# A nanobody against a DUF2634 domain-containing protein

How does a flexible loop grip a surface of β-strands on which charged, polar and oily side chains lie together? Charges need partners, hydrocarbon needs cover, and buried backbone needs hydrogen bonds. That is the problem posed by this site on a DUF2634 domain-containing protein from Eubacteriales. The structures and binding effects below may be plausible, but all are computed and none is measured.

Target sequence, possibly a single domain: MQDIKFDFNNSIIIKNNDVIKIEDNEQILQNIKIEMLTNEGDVFYDLEFGYSLYDFLHREINEMLIHEIRHRIITKLSRRPYVDSSSINIQSKQKTDKLIFNVRFYINEYFSEITLLLDRVKVEVI

Starting nanobody (VHH): QVQLVESGGGLVQAGDSLTLSCAASGRTISTYSMGWFRQHPGKEREFVASISSDGGRTYYADSVKGRFTISRDDVKNMVYLQMNSLKPEDTAVYYCAADDFQGAFRLAEVYDYWGQGTQVTVSS

Co-folded model of the target and the binder:
């Protein structure tokens, strides 16, 4: 791992005189997205990995379901030490047979935004 | 209910620039996320660019990064797509899309409101 130096200006990380790429942040974000698509118990070395969002696809869409999904997202995100749990903001929108969540949070000091779509047959994460 | 009308499409040469405009009416777009999508003949719509309601977040498809710029003017109720260094592969019908969600989105399914589209043709 290379030496890391914080620049006071705009939270830019300077590493060996380069502006830090957001590679570590992107890797963390990708891992979060993979977890959202994973059921608990499917990763045998980490049985708590996964959001088990597929459990929600057969449920009737109502306020209780939306609250349960929001709570699951907050709980799973908050377990990651580099996620600022106080920054987690989730908007939801119901369309016909679809739920859409926009999940906003900071990884360390970097803003992150994930769109989650659930319908009757799939979970989609971008 | 917001209504969207695209304009500025046309026939251009490869390497040219073009600015697409999206005029919104019915409601102000100040709380709306906005996006541009395009559709090549025989294909599904694909994401081009999006901008959040506050203008602070933008996303671009990899194929247009560095060449296209999305912007918004909430006073004029307009959204723009500046297209530079156009390629024949950019030939498509371009659609403006809107949604009252606060983020910036890359999924067409998020957007409730769509314009009629404007044709862009880039000849080599």
């Amino acid at each position: 791992m290379q030496d890391i130096k914080f620049d006071f200006n705009n939270s830019i990380i300077i590493k060996n005189n380069d502006v830090i790429k957001i590679e570590d942040n992107e890797q963390i974000l990708q891992n979060i997205k993979i977890e959202m698509l994973t059921n608990e118990g499917d990763v045998f070395y980490d049985l708590e990995f996964g959001y088990s969002l597929y459990d929600f696809l057969h449920r009737e869409i109502n306020e209780m379901l939306i609250h349960e999904i929001r709570h699951r997202i907050i709980t799973k995100l908050s377990r990651r030490p580099y996620v600022d749990s106080s920054s987690i903001n989730i908007q939801s929108k119901q369309k016909t047979d679809k739920l859409i969540f926009n999940v906003r949070f900071y990884i360390n000091e970097y803003f992150s935004e994930i769109t989650l779509l659930l319908d009757r047959v799939k979970v989609e994460v971008i | 209910q917001v209504q969207l009308v695209e304009s500025g499409g046309g026939l251009v040469q490869a390497g040219d620039s073009l600015t697409l405009s999206c005029a919104a009416s019915g409601r102000t777009i100040s709380t709306y996320s906005m996006g541009w999508f395009r559709q090549h003949p025989g294909k599904e719509r694909e994401f081009v660019a999006s901008i959040s309601s506050d203008g602070g977040r933008t996303y671009y498809a990899d194929s247009v990064k560095g060449r296209f710029t999305i912007s918004r003017d909430d006073v004029k109720n307009m959204v723009y797509l500046q297209m530079n260094s156009l390629k024949p592969e950019d030939t498509a019908v371009y659609y403006c899309a809107a949604d009252d969600f606060q983020g910036a989105f890359r999924l067409a399914e998020v957007y409730d409101y769509w314009g009629q589209g404007t044709q862009v043709t880039v000849s080599s």

Numbering runs sequentially along each chain, without an antibody scheme. Residues belong to the nanobody unless marked as the target's. Each design adds swaps to the baseline, the best design so far, and is judged against it.

## CDR3 and the target's strands

Q: Does the design with p.Phe101Gly and p.Gln102Tyr hold the target more tightly?

A: Seemingly not; its predicted grip loosens. Phe101 lies against target Gln91, Ser92, Lys93 and Asn102, whereas glycine only grazes Gln91. Tyr102 extends glutamine's contact with target Gln91 to Ser92 and Lys93, hydrogen-bonding to the Ser92 backbone, but apparently cannot compensate. The starting design remains the baseline.

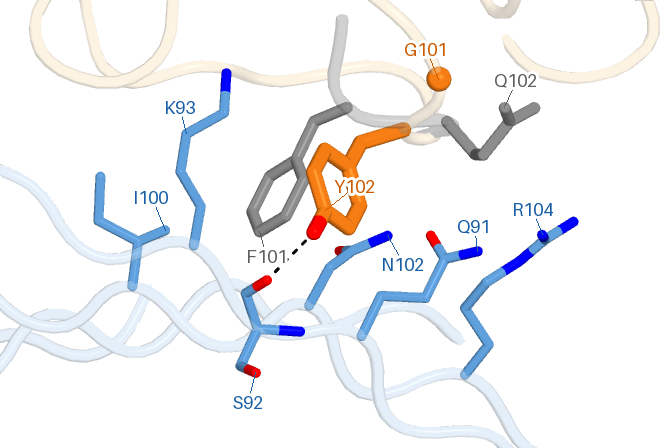
The swaps p.Phe101Gly and p.Gln102Tyr near target Gln91, Ser92 and Lys93, with old side chains gray, new ones orange and target residues blue. Dashes in these pictures mark polar contacts in a single prediction; the discussion ignores those that don't recur across predictions.

Q: Briefly: p.Phe101Met plus p.Glu109Asp, and binding?

A: A predicted improvement, and both swaps enter the baseline. Flexible Met101 keeps the ring's partners and also reaches target Ile100. The shorter Asp109 retains its backbone hydrogen bond to target Lys95, meets Lys98, and no longer crowds the like charge of Glu124. Either change could explain the gain.

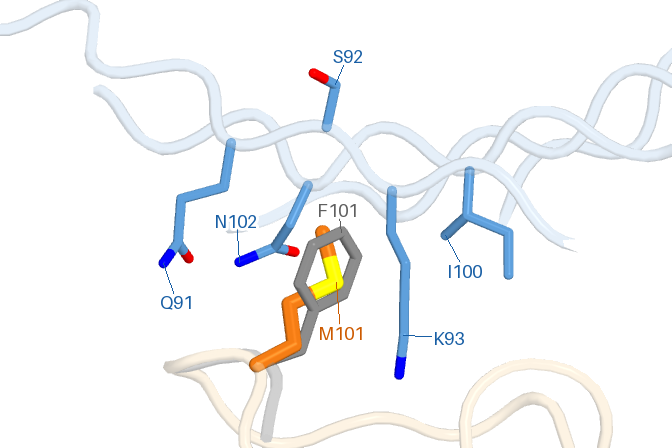
The swap p.Phe101Met among target Gln91, Lys93, Ile100 and Asn102.

Q: Would ordering p.Val110Ile with p.Tyr111Met give me a better binder?

A: No, a worse one is expected. Ile110 still touches target Ile100 and adds a backbone hydrogen bond to Lys93. Met111 makes one to target Lys95, which tyrosine only brushes. However, Asp100 loses its salt bridge to target Lys93 and Met101 leaves Ser92, so the loop may simply sit less well.

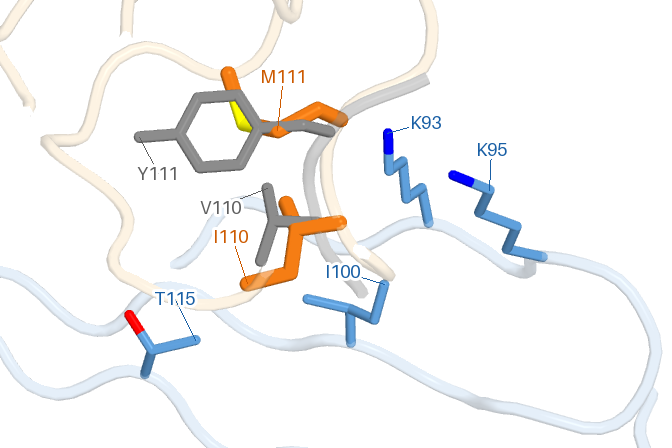
The swaps p.Val110Ile and p.Tyr111Met near target Lys93, Lys95 and Ile100.

Q: Do p.Gly103Ile and p.Asp112Glu tighten the hold?

A: Seemingly not; the predicted grip loosens sharply, and the nanobody cannot be placed reliably. Gly103 skims target Asn102, Arg104 and Glu113, perhaps leaving no room for a side chain. Asp112 forms salt bridges with target Lys93 and Lys95; glutamate keeps the charge but changes the reach. Either could be responsible.

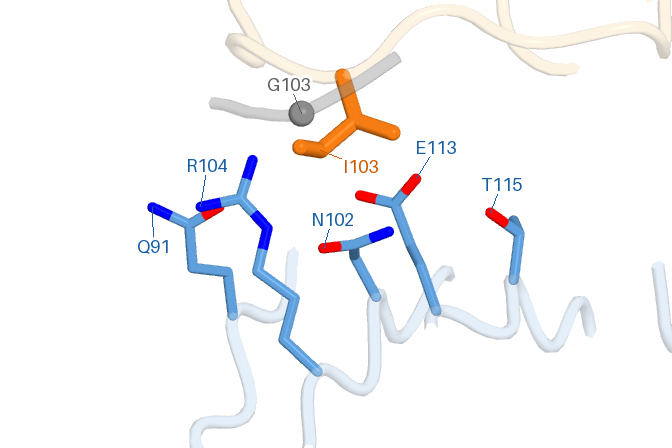
The swap p.Gly103Ile beside target Asn102, Arg104 and Glu113.

Q: Briefly: p.Met101Leu plus p.Gln102Tyr, and binding?

A: They are predicted to impair it. Branched Leu101 keeps target Gln91 and Lys93 but loses methionine's contacts with Ser92, Ile100 and Asn102. Tyr102 touches target Gln91 and Arg104, while the backbone hydrogen bond to Asn102 disappears. Tyrosine has now featured in two setbacks, never alone.

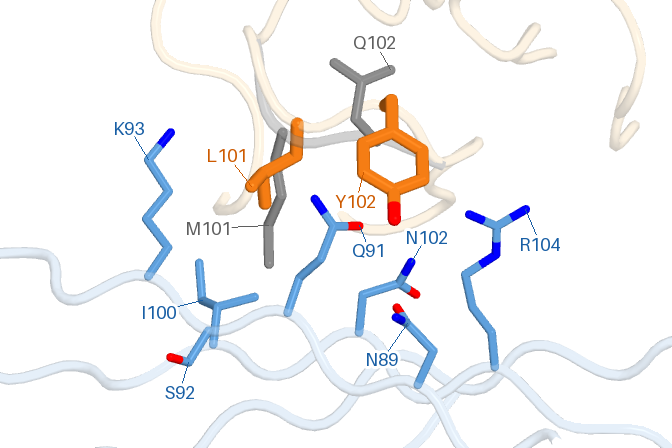
The swaps p.Met101Leu and p.Gln102Tyr near target Gln91, Lys93, Asn102 and Arg104.

Q: Would ordering p.Gly103Gln with p.Asp112Ile give me a better binder?

A: No, a much worse one by prediction, with no dependable binding geometry. Gln103 adds bulk beside target Asn102, and Ile112 has no charge to offer target Lys93 and Lys95. The same two positions change together again, so their effects remain entangled.

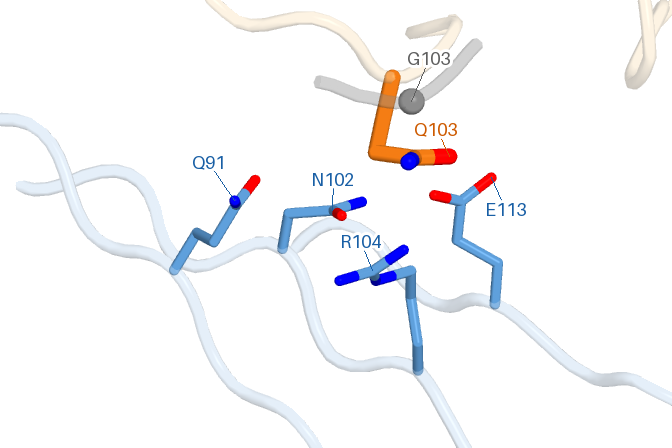
The swap p.Gly103Gln beside target Asn102, Arg104 and Glu113.

## CDR2 alongside CDR3

Q: Does the design with p.Arg57Phe, p.Gln102His, p.Asp109Gln and p.Val110Ile hold on more tightly?

A: Seemingly not; its predicted grip stays similar, so the baseline stands. Phe57 gives up a salt bridge to target Glu113, but escapes repulsion from Arg104 and spreads across that stretch of strand. His102 hydrogen-bonds to target Gln91, Asn102 and Arg104. Gln109 and Ile110 keep their predecessors' main partners. Gains and losses may cancel.

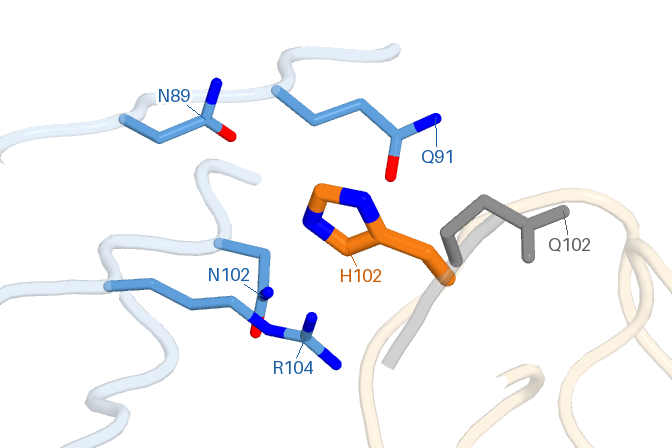
The swap p.Gln102His among target Gln91, Asn102 and Arg104.

Q: Briefly: p.Gly55Ile plus p.Ala104Ile, and binding?

A: They improve it in the model, and both are carried forward. Position 55 makes no lasting contact before or after. Ala104 only grazes target Glu113, whereas Ile104 bonds to it through the backbone. Asp54 gains a salt bridge to target Arg104, although Tyr59 loses Glu113 and Met101 loses Ser92 and Ile100. The β-branched side chains may help by steadying the loops.

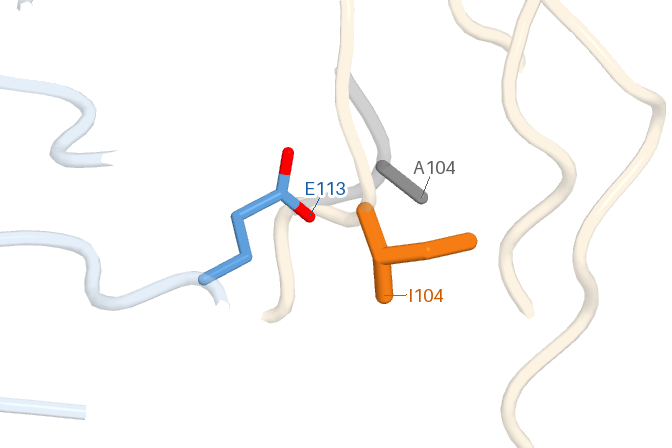
The swap p.Ala104Ile next to target Glu113.

Q: Would ordering p.Asp99Ser, p.Gly103Thr, p.Arg106Leu and p.Val110Ser together give me a better binder?

A: No, a far worse one is predicted, and its position is uncertain. Ser99 cannot form aspartate's salt bridge to target Lys93, and Ser110 offers target Ile100 less hydrocarbon. Leu106 removes a charge near target Lys33, which seems harmless, but Thr103 again replaces the glycine. No single cause can be isolated.

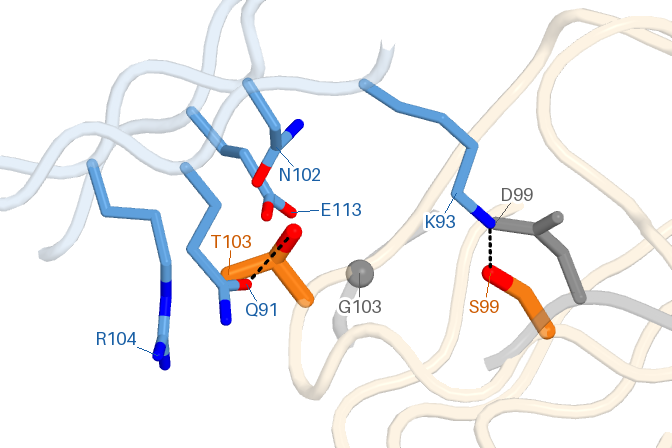
The swaps p.Gly103Thr and p.Asp99Ser near target Lys93, Asn102 and Glu113.

Q: Do p.Arg57Ser and p.Asp99Glu tighten the hold?

A: Seemingly not; the modelled grip loosens. Glu99 preserves the salt bridge to target Lys93, but little Ser57 loses arginine's contacts with target Phe111 and Glu113. Since phenylalanine is tolerated there in another combination, lost surface may matter more than lost charge.

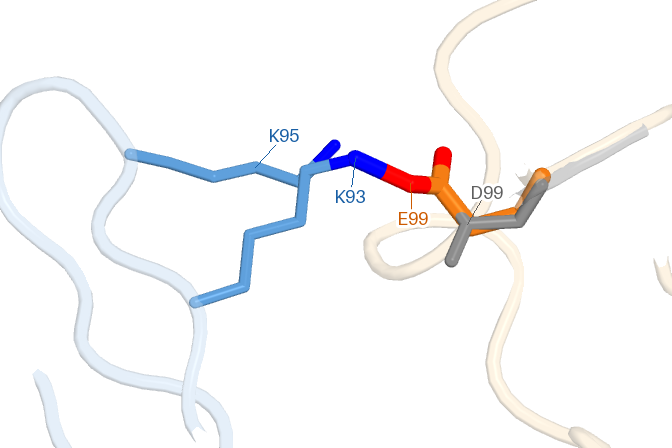
The swap p.Asp99Glu near target Lys93 and Lys95.

Q: Briefly: p.Asp100Ala, p.Phe105Met, p.Leu107Tyr and p.Asp112Trp, and binding?

A: The prediction is severe impairment, with no trustworthy placement. In the baseline, Asp100 only skims target Lys93, Phe105 rests on Asn102, and Leu107 covers Leu117, Glu124 and Ile126. The leading suspect among the four is Trp112, a bulky neutral ring where an acid pairs with two target lysines.

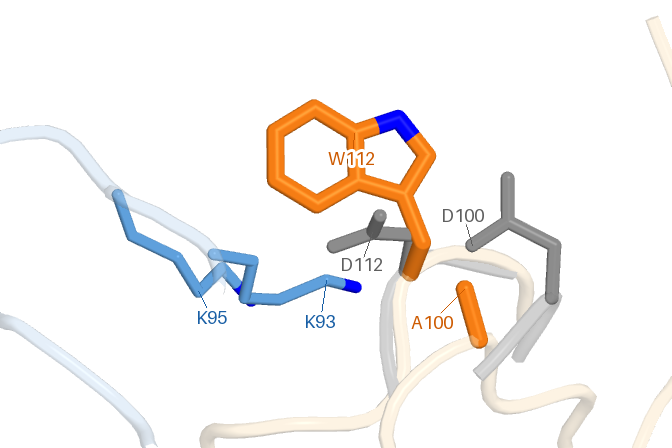
The swaps p.Asp112Trp and p.Asp100Ala near target Lys93 and Lys95, with the variant overlaid on the baseline's pose.

Q: Would ordering p.Asp54Ser with p.Met101Gly give me a better binder?

A: No, the expected binder is much worse, and the model settles on no convincing complex. Ser54 cannot form a salt bridge with target Arg104, and Gly101 has no side chain to lay against target Gln91 and Lys93. Both designs with glycine at 101 lose ground, which suggests that this position needs filling.

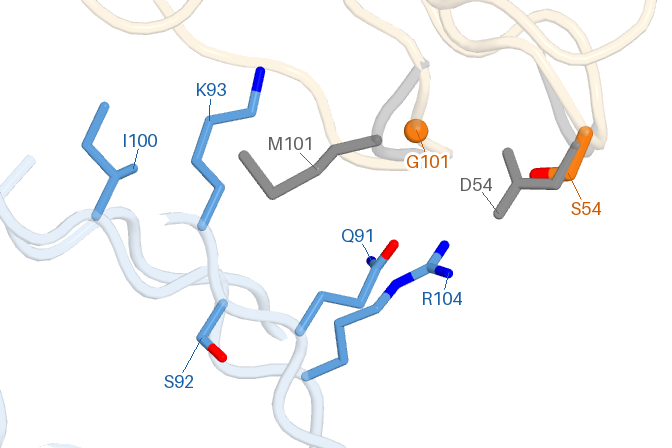
The swaps p.Met101Gly and p.Asp54Ser near target Gln91, Lys93 and Arg104, with the variant overlaid on the baseline's pose.

Q: Does the design with p.Asp99Tyr and p.Phe105Ser hold on more tightly?

A: Seemingly not; its predicted grip is far looser and its placement unresolved. Tyr99 removes an acid facing target Lys93, while Ser105 removes the ring beside target Asn102. Both neutral replacements for Asp99 accompany large losses, hinting that its charge matters.

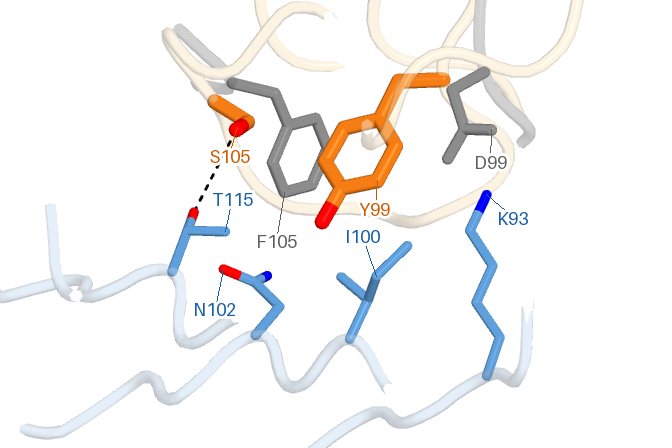
The swaps p.Asp99Tyr and p.Phe105Ser near target Lys93, Asn102 and Thr115.

## Around target Glu113, Leu117 and Ile126

Q: Briefly: p.Phe105Pro plus p.Leu107Phe, and binding?

A: They greatly impair it, by prediction. Phe107 keeps leucine's partners and adds target Thr115. Pro105 leaves target Asn102 and only brushes Thr115, and Val110 loses its backbone bond to target Lys93. These contacts hardly explain so large a drop; proline may distort the loop.

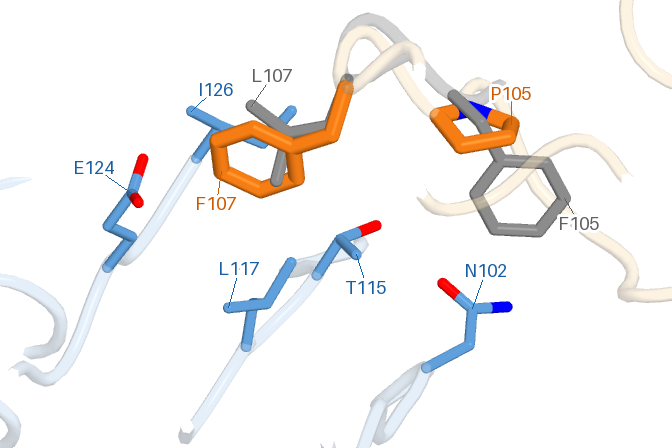
The swaps p.Leu107Phe and p.Phe105Pro near target Asn102, Thr115, Leu117 and Ile126.

Q: Would ordering p.Ile104Leu with p.Asp109Ile give me a better binder?

A: No, an equivalent one is expected, and neither swap is kept. The backbone hydrogen bonds from 104 to target Glu113 and from 109 to target Lys95 both survive. Ile109 leaves target Leu117 and lies along Lys95 and Lys98. Neither branching at the β-carbon of 104 nor an acid at 109 appears essential.

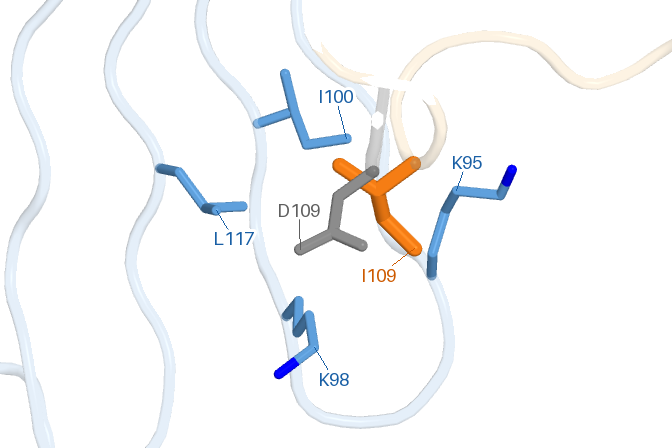
The swap p.Asp109Ile near target Lys95, Lys98 and Leu117.

Q: Do p.Ile104Pro and p.Tyr111Leu tighten the hold?

A: Seemingly not; the computed grip weakens greatly, and no reliable arrangement emerges. Tyr111 has only a glancing contact with target Lys95, though it could support the loop. Proline restricts the backbone and lacks an amide hydrogen, so it may upset the bond between position 104 and target Glu113.

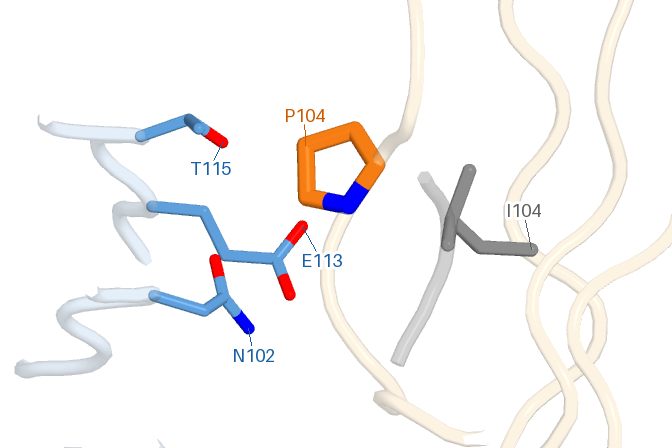
The swap p.Ile104Pro near target Asn102, Glu113 and Thr115.

Q: Briefly: p.Arg57Asn, p.Ile104Ser, p.Arg106Phe and p.Leu107Asn, and binding?

A: A large predicted impairment. Asn57 loses the salt bridge to target Glu113 and scarcely reaches Phe111. Ser104 keeps its backbone bond, and Phe106 still touches target Ile126. Asn107 loses target Glu124 and sets a polar amide against oily Leu117 and Ile126. Poorer hydrophobic cover may outweigh a new salt bridge from Asp109 to target Lys98.

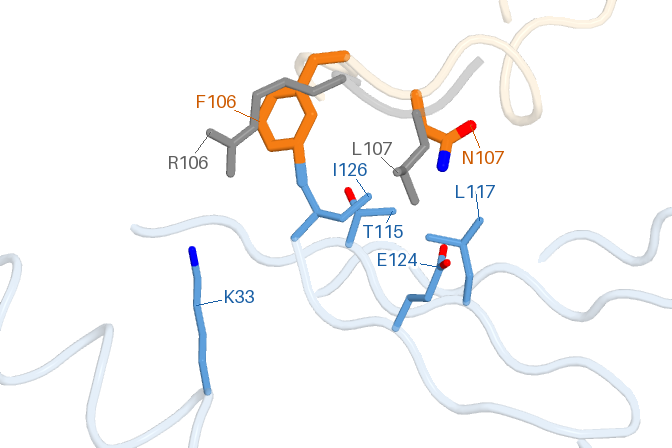
The swaps p.Leu107Asn and p.Arg106Phe near target Leu117, Glu124 and Ile126.

Q: Would ordering p.Asp54Tyr, p.Asp100Arg, p.Phe105Ile and p.Leu107Trp together give me a better binder?

A: Yes, a better one is predicted, and all four join the baseline. Trp107 covers target Thr115, Leu117, Glu124 and Ile126 and hydrogen-bonds to Glu124, suiting a patch that is both oily and acidic. Arg100 gains a backbone bond to target Gln91. Tyr54 surrenders the salt bridge to target Arg104, but Ser53 now bonds to that arginine and Ser52 to target Glu113. Ile105 makes no lasting contact, so neither Phe105 nor Asp54 is indispensable. The credit belongs to the combination.

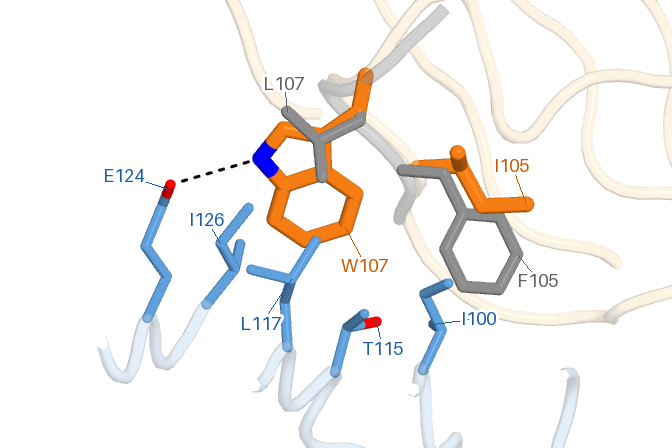
The swaps p.Leu107Trp and p.Phe105Ile near target Thr115, Leu117, Glu124 and Ile126, with the old nanobody overlaid on the new pose.

## The whole interface

This last design is the best overall, with a confidently modelled interface and predicted binding far better than the start's. It carries p.Asp54Tyr, p.Gly55Ile, p.Asp100Arg, p.Phe101Met, p.Ala104Ile, p.Phe105Ile, p.Leu107Trp and p.Glu109Asp.

Final sequence: QVQLVESGGGLVQAGDSLTLSCAASGRTISTYSMGWFRQHPGKEREFVASISSYIGRTYYADSVKGRFTISRDDVKNMVYLQMNSLKPEDTAVYYCAADRMQGIIRWADVYDYWGQGTQVTVSS

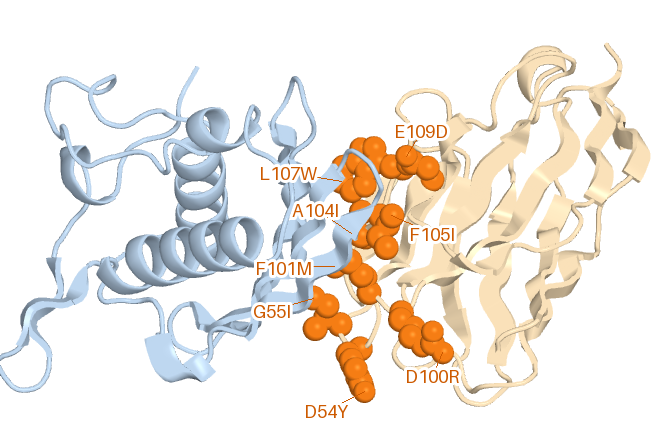
The final complex, target pale blue and nanobody pale orange, with side chains that differ from the start as orange spheres.

## What this target wants from a binder

The predictions favor acids at 99 and 112 to meet target Lys93 and Lys95, a long, flexible methionine at 101 reaching toward target Ile100, and tryptophan at 107 over target Leu117, Glu124 and Ile126. They favor backbone hydrogen bonds to the strands from 102, 104, 109 and 110, where some side-chain variation is tolerated. In CDR2, they favor a large residue at 57 and serines at 52 and 53 to bond with target Glu113 and Arg104.

They disfavor replacing Gly103 or Asp112, neutralizing Asp99, shrinking 57 or 101, tyrosine at 102, and proline at 104 or 105. Because every design combines swaps, each of these preferences is an inference.